User: What surface does the binder cover on this target, a DUF2695 domain-containing protein from Acidobacteriaceae?

Target: MAKDFDFDQFVEDIAPDVMAVLERQNFFSQLETEIYPTGKMEESRCIHDFSVSLRLLTNLGHDKDAQEDVLSVLRSKGGFCDCEAVLNAAPESEVRKAYWMAEHAKLQIKSS

Starting binder: KKKKKFFYNLGFFSYLALARKMIAYLLYSENGEEYVRRYYEELVDEGYSPSFLKYFRKYFLPQ

The two are predicted to dock like this:
């Protein structure tokens, strides 16, 4: 039983609870503002780690154990750094929406 | 104990830390299964959320 502990499934099971707290605290909105201050995906301030995420989580009152839960959930959603947390893990992202809207516009012009 | 209750009751999560503690009891303590069950009963008495209690049962208690 304990030797067969499915870490990945456990993280997926707790993810809704973790995400609900982060949404109530506006974590992803604050992270996006810091990582993408111009709103353009190509102008990321990410240094390929979780440094901004961890600072925000600390400021929101999460201790190291809670931060480990958050990072595990972010990774399970494809977020392995601050920019991926915004682009892949956030339920909504203005920079992600803007990127896809621009891509759709290019495809319509190109296909005509 | 109060710090643990505080974290759970404020919506903070210590799920992985708790999981490691329960697994350590189950793997390395002779009375681990009884200890984990008593721990669960304390969580119920202290009013932890139904979703957290469900995950605790799923992963650490016999079905």

Advisor: It covers a mostly helical patch where the target's hydrophobic F5, F7, F10 and I14 lie among acidic D13, D17, D65, E68 and D69. The binder meets it with its first and third helices and the loop preceding the first. Every structure and binding effect here is computed, not measured.

User: Binder S14, in that loop, grazes target D65 and D69. Suppose the first round introduces S14E. What happens to binding?

Advisor: It is predicted to weaken sharply, with no reliable bound arrangement. Glutamate may be too large here, and it brings negative charge toward two aspartates.

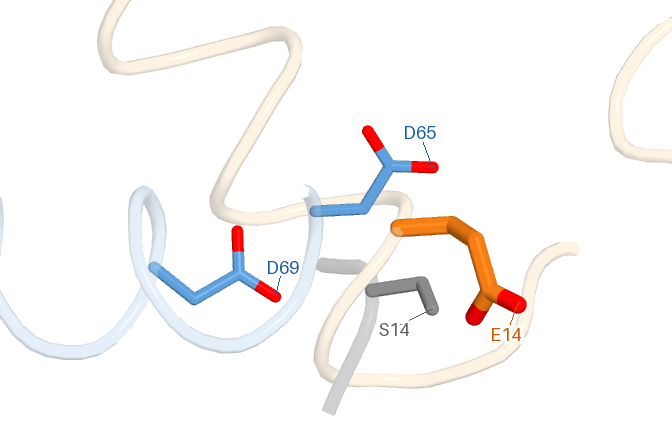
S14E beside target D65 and D69, with the old side chain gray, the new one orange and target residues blue. These views use one predicted model apiece and draw its polar contacts as dashes; the text goes by what most predictions agree on, which may be fewer bonds.

User: Binder F13 contacts target V18, V21, H62, A66, D69 and V70. Binder Y15 contacts F10, I14, V18, D17 and D69, hydrogen-bonding to the last two. With F13L+Y15W, would binding stay the same?

Advisor: No, predicted binding falls steeply, and the binder has no dependable placement. Leucine offers less surface and tryptophan needs more room, but either could be responsible.

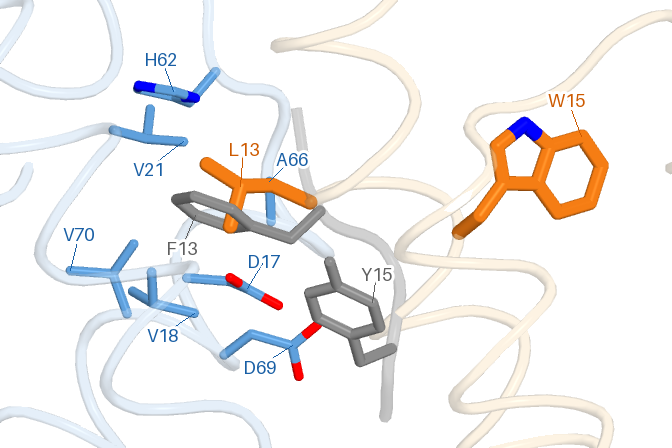
F13L+Y15W with target D17, V18, V21, H62, A66, D69 and V70.

User: Binder L16, in the first helix, rests on target F7, F10 and D69, with a backbone hydrogen bond to D69. Is L16I better or worse?

Advisor: Better, in the prediction, making this the best design so far. I16 keeps F7 and D69, including the bond, and trades F10 for E68, while binder Y55 loses target I14. These small shifts don't clearly explain the gain.

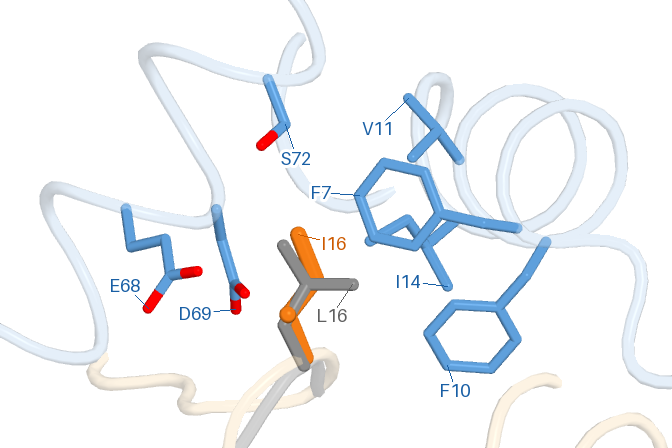
L16I among target F7, F10, V11, I14, E68, D69 and S72.

User: Binder Y55, in the third helix, touches target D13 and hydrogen-bonds to its backbone. Suppose we introduce Y55I?

Advisor: Predicted binding improves greatly, so Y55I joins L16I. The hydrogen bond goes, but I55 nestles against F10, D13 and I14. Binder F60 also gains target F10, while binder L26 loses target A2. Covering the hydrophobic patch probably outweighs one exposed hydrogen bond.

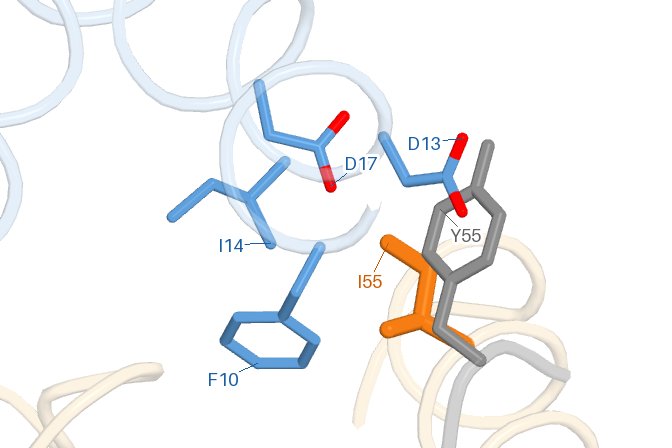
Y55I with target F10, D13, I14 and D17.

User: Binder S14 now hydrogen-bonds to target D69 and the backbone of D65, and binder F60 lies against F5 and F10. Would S14N+F60A leave binding unchanged?

Advisor: No, it is expected to drop heavily, and no convincing complex emerges. Asparagine may crowd the aspartates and alanine removes an aromatic contact, but this round cannot separate them.

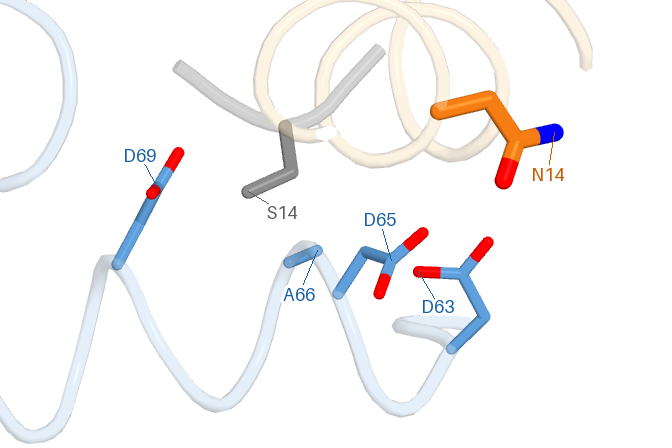
S14N, laid onto the earlier design's pose, near target D63, D65, A66 and D69.

User: Binder R20, in the first helix, forms a salt bridge with target E68. Does R20L help or hurt?

Advisor: It most likely hurts badly, leaving the modelled placement uncertain. Leucine cannot pair with a carboxylate, which suggests that the salt bridge helps position the helix.

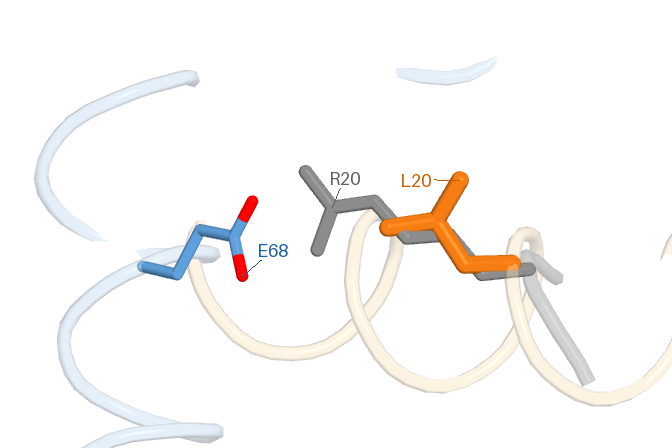
R20L, laid onto the earlier design's pose, opposite target E68.

User: Binder Y15 still spans target F10, I14, D17, V18 and D69, and binder A17 touches D65. Suppose they become Y15D+A17V?

Advisor: Binding is predicted to be much weaker, with no trustworthy fit. Aspartate replaces a broad ring with a charge near two acids, and valine adds bulk against D65. Either might be the cause.

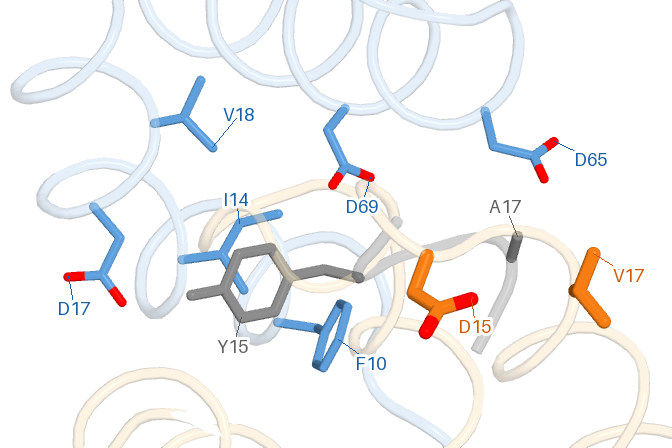
Y15D+A17V, laid onto the earlier design's pose, with target F10, I14, D17, V18, D65 and D69.

User: Binder F13 by now has no stable contact, and binder F52, in the third helix, only brushes target D17. Would binding be the same with F13M+F52V?

Advisor: No, it is predicted to increase, and both substitutions enter the best design so far. M13 grazes D69 and V52 still brushes D17. Binder F12 gains target V21, while Y15 loses V18, I55 loses D13 and F60 loses F10. The contacts neither explain the gain nor single out one substitution.

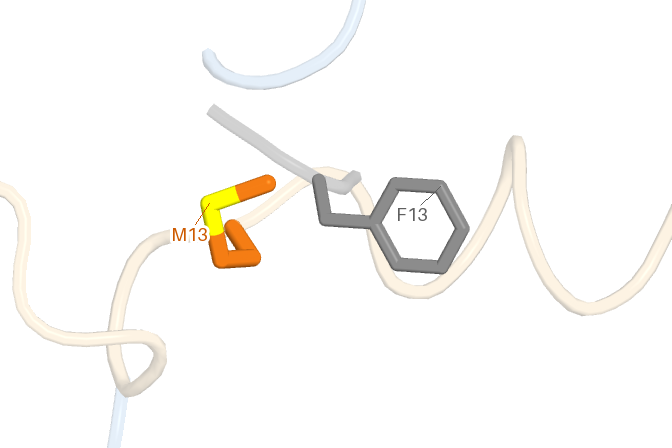
F13M, with no target residue close enough to be drawn.

User: Binder F12, in the loop, lies on target V21 and H62. Binder I16 touches F7, E68 and D69. Is F12R+I16A stronger or weaker?

Advisor: Far weaker, by prediction. R12 finds no lasting partner. A16 keeps E68 and the backbone bond to D69 but loses F7, and binder Y15 stops packing against D17. Lost hydrophobic contact is a plausible cause, at either position.

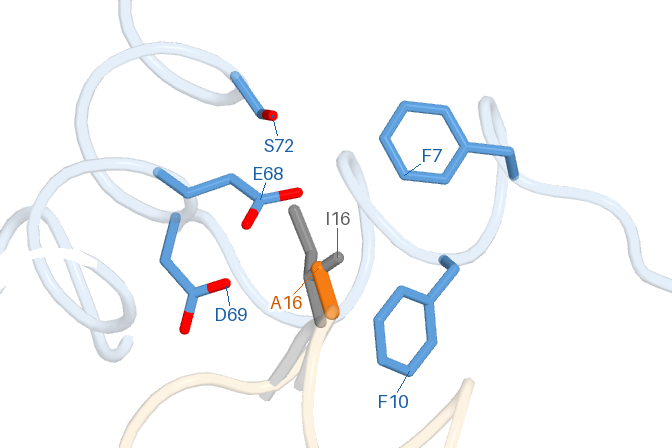
I16A with target F7, F10, E68, D69 and S72.

User: Binder Y15 hydrogen-bonds to target D17. Binder Y59, in the third helix, contacts F5, F10 and D13, hydrogen-bonding to D13 and the backbones of Q9 and F10. Suppose we make Y15F+Y59L?

Advisor: Binding would probably weaken drastically, as the complex cannot be modelled with confidence. Both hydroxyls vanish, along with one ring, so lost hydrogen bonds may contribute, though neither substitution is isolated.

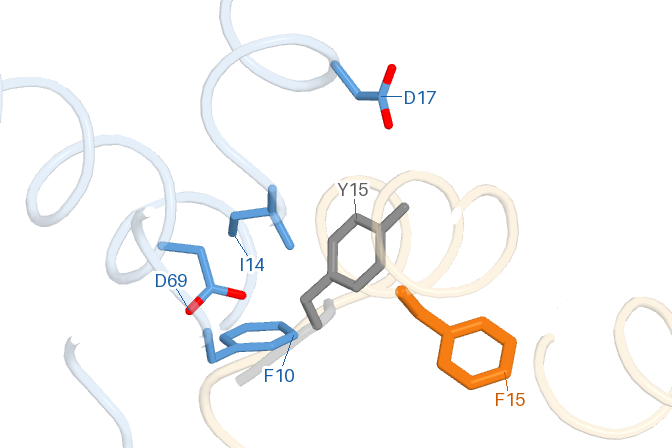
Y15F with target F10, I14, D17 and D69.

User: Binder S14 currently rests against target D65. If S14R were the only difference, would binding hold?

Advisor: No, predicted binding plunges and no clear placement remains. Positive charge might seem suited to the aspartates, but arginine fares like glutamate, suggesting that size matters more than charge here.

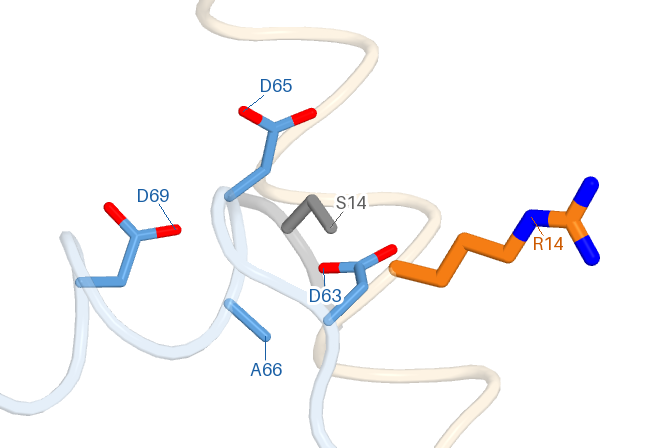
S14R near target D63, D65, A66 and D69.

User: Binder F60 now touches only target F5. Is F60V better or worse?

Advisor: Much worse, most likely, with no credible docking. Valine is hydrophobic too, but probably cannot reproduce the ring's fit against F5.

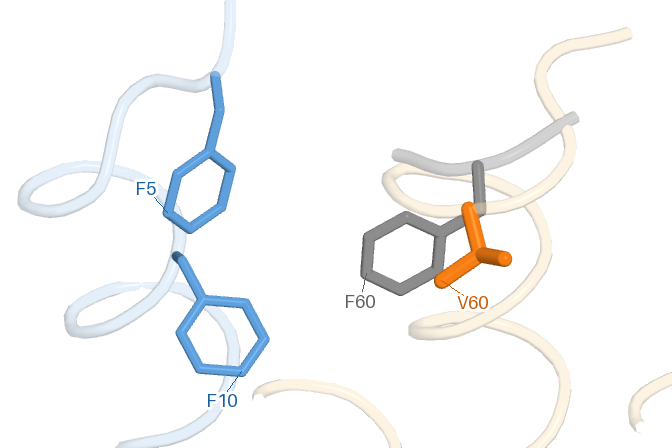
F60V with target F5 and F10.

User: Suppose that same F60, against target F5, becomes tyrosine instead, F60Y?

Advisor: Predicted binding again falls far, without a well-defined complex. The ring survives, so its added hydroxyl may lack room or a partner. The position seems to need phenylalanine's particular shape and nonpolar character.

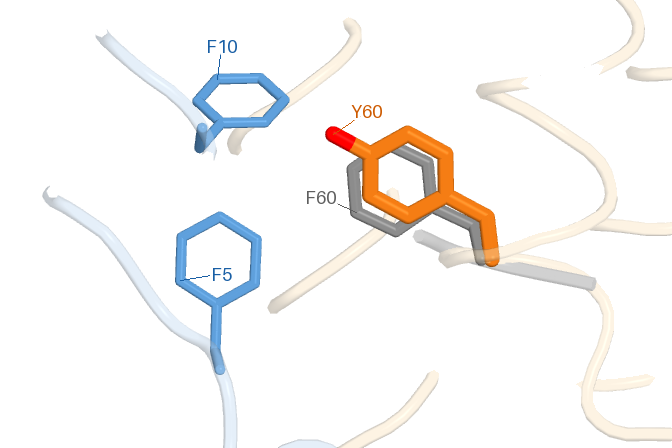
F60Y, laid onto the earlier design's pose, with target F5 and F10.

User: Binder F6, in the loop, makes no consistent contact. Would binding remain the same with F6I?

Advisor: Yes, it is predicted to stay about level, so F6 is kept. I6 doesn't engage the target either, which likely explains the indifference.

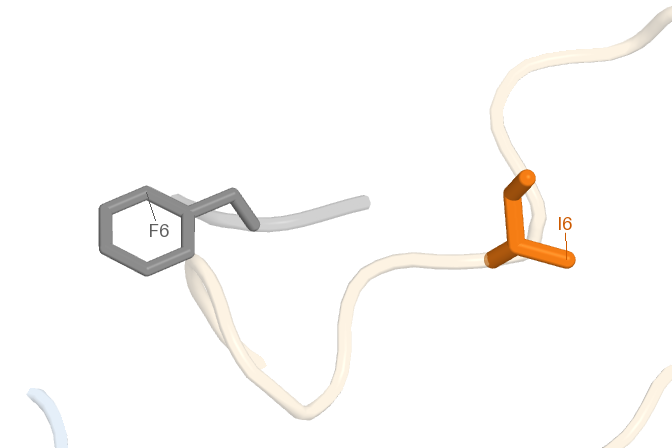
F6I, with the old binder laid onto the new pose and no target residue close enough to draw.

User: Binder F12 still covers target V21 and H62. Would F12K tighten the binder's hold or loosen it?

Advisor: Most likely neither, and F12 stays. K12 has no persistent contact, but the binder shifts and its M13 reaches target V18, V21 and A66. Meanwhile binder Y15 loses D17, hydrogen bond included, and A19 loses F5. Methionine may compensate for the missing ring. This also hints that I16A drove the loss with F12R+I16A, though arginine is not lysine.

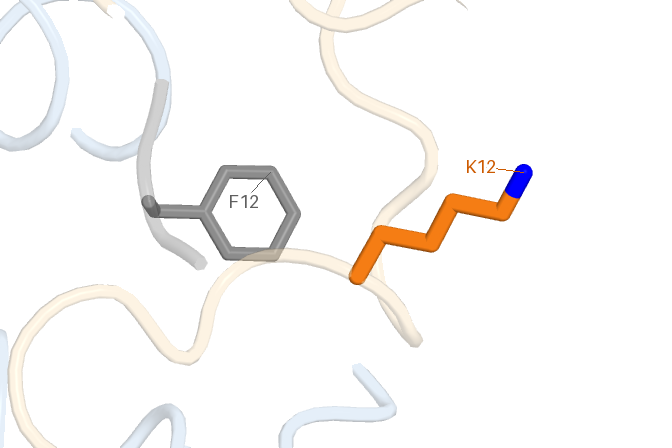
F12K, with the old binder laid onto the new pose and no target residue close enough to draw.

User: Binder V52 skims target D17, and binder K58, in the third helix, forms a salt bridge with D13. Suppose we introduce V52I+K58Y?

Advisor: Binding is expected to weaken greatly. I52 still skims D17 and binder Y15 regains V18, but Y58 finds no steady partner. The lost salt bridge is the likelier cause, although K58Y is not tested alone.

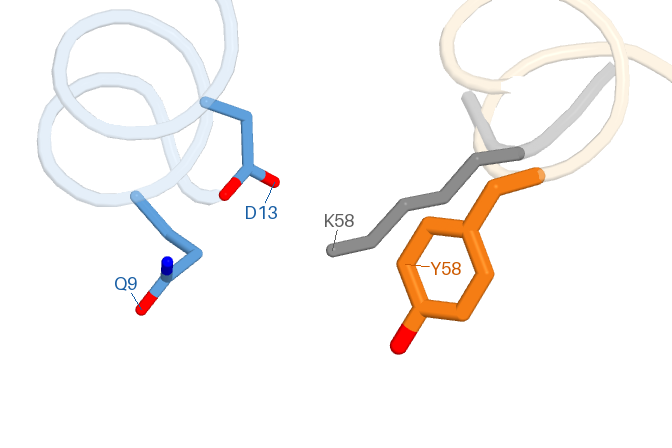
K58Y near target Q9 and D13.

User: Binder I16 contacts target F7, E68 and D69. Would reverting it, I16L, leave binding as it is?

Advisor: Yes, roughly, in the prediction, so I16 remains. L16 keeps those contacts and the backbone bond, and adds F10. Isoleucine's earlier advantage seems to depend on the rest of the binder.

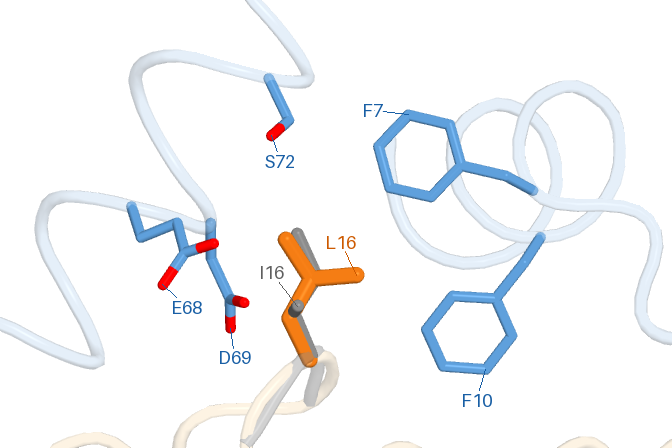
I16L with target F7, F10, E68, D69 and S72.

User: Binder Y8, in the loop, has no regular contact, while binder Y15 touches target F10 and I14 and hydrogen-bonds to D17. Is Y8W+Y15F better or worse?

Advisor: Worse, most likely, so it is not kept. W8 spreads over V18, V21, H62, A66 and D69, F15 adds V18 and D69 packing, and binder S14 hydrogen-bonds to D69. Yet F15 cannot hydrogen-bond to D17. That may cost more than the new contacts return, but F12K loses the same bond without penalty, so the cause is uncertain.

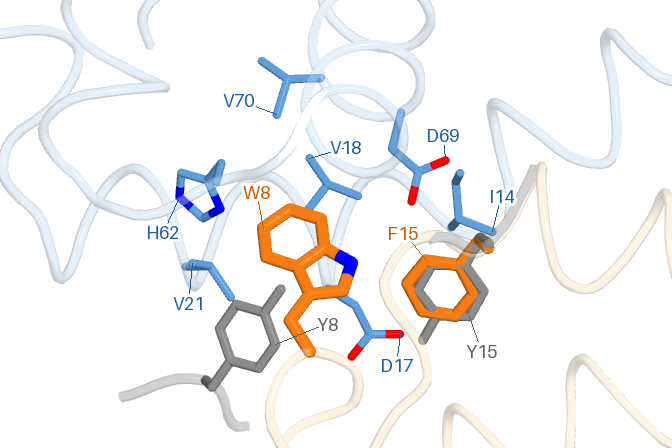
Y8W+Y15F with target I14, D17, V18, V21, H62, D69 and V70.

User: Which design is best overall?

Advisor: The one carrying F13M+L16I+F52V+Y55I. It is predicted to bind far better than the start, with a confidently modelled interface.

Final binder: KKKKKFFYNLGFMSYIALARKMIAYLLYSENGEEYVRRYYEELVDEGYSPSVLKIFRKYFLPQ

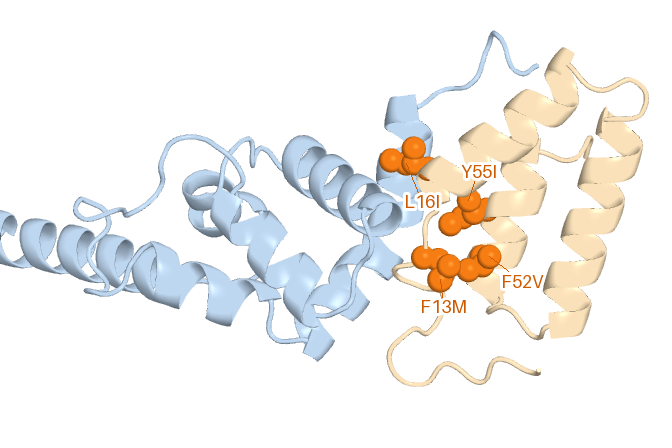
The final complex, with the target pale blue, the binder pale orange and side chains that differ from the start as orange spheres.

User: What does this target want from a binder?

Advisor: The predictions favor hydrophobic cover for target F5, F7, F10 and I14: isoleucine at binder position 55, isoleucine or leucine at 16 and phenylalanine at 60, supported by A19 and I23.

Around that patch, they favor partners for the target's acids, with binder R20 pairing with E68 and probably K58 with D13. Tyrosines at 15 and 59 combine packing with hydrogen bonds to D17 and D13, and every variant replacing either fares worse, though always alongside another substitution. Binder position 14 appears to need a small residue such as serine, whereas 6 and 12 tolerate some change.

The predictions argue against enlarging position 14, whatever the charge, replacing F60 even with tyrosine, removing the salt bridges, or assuming that more contacts mean tighter binding.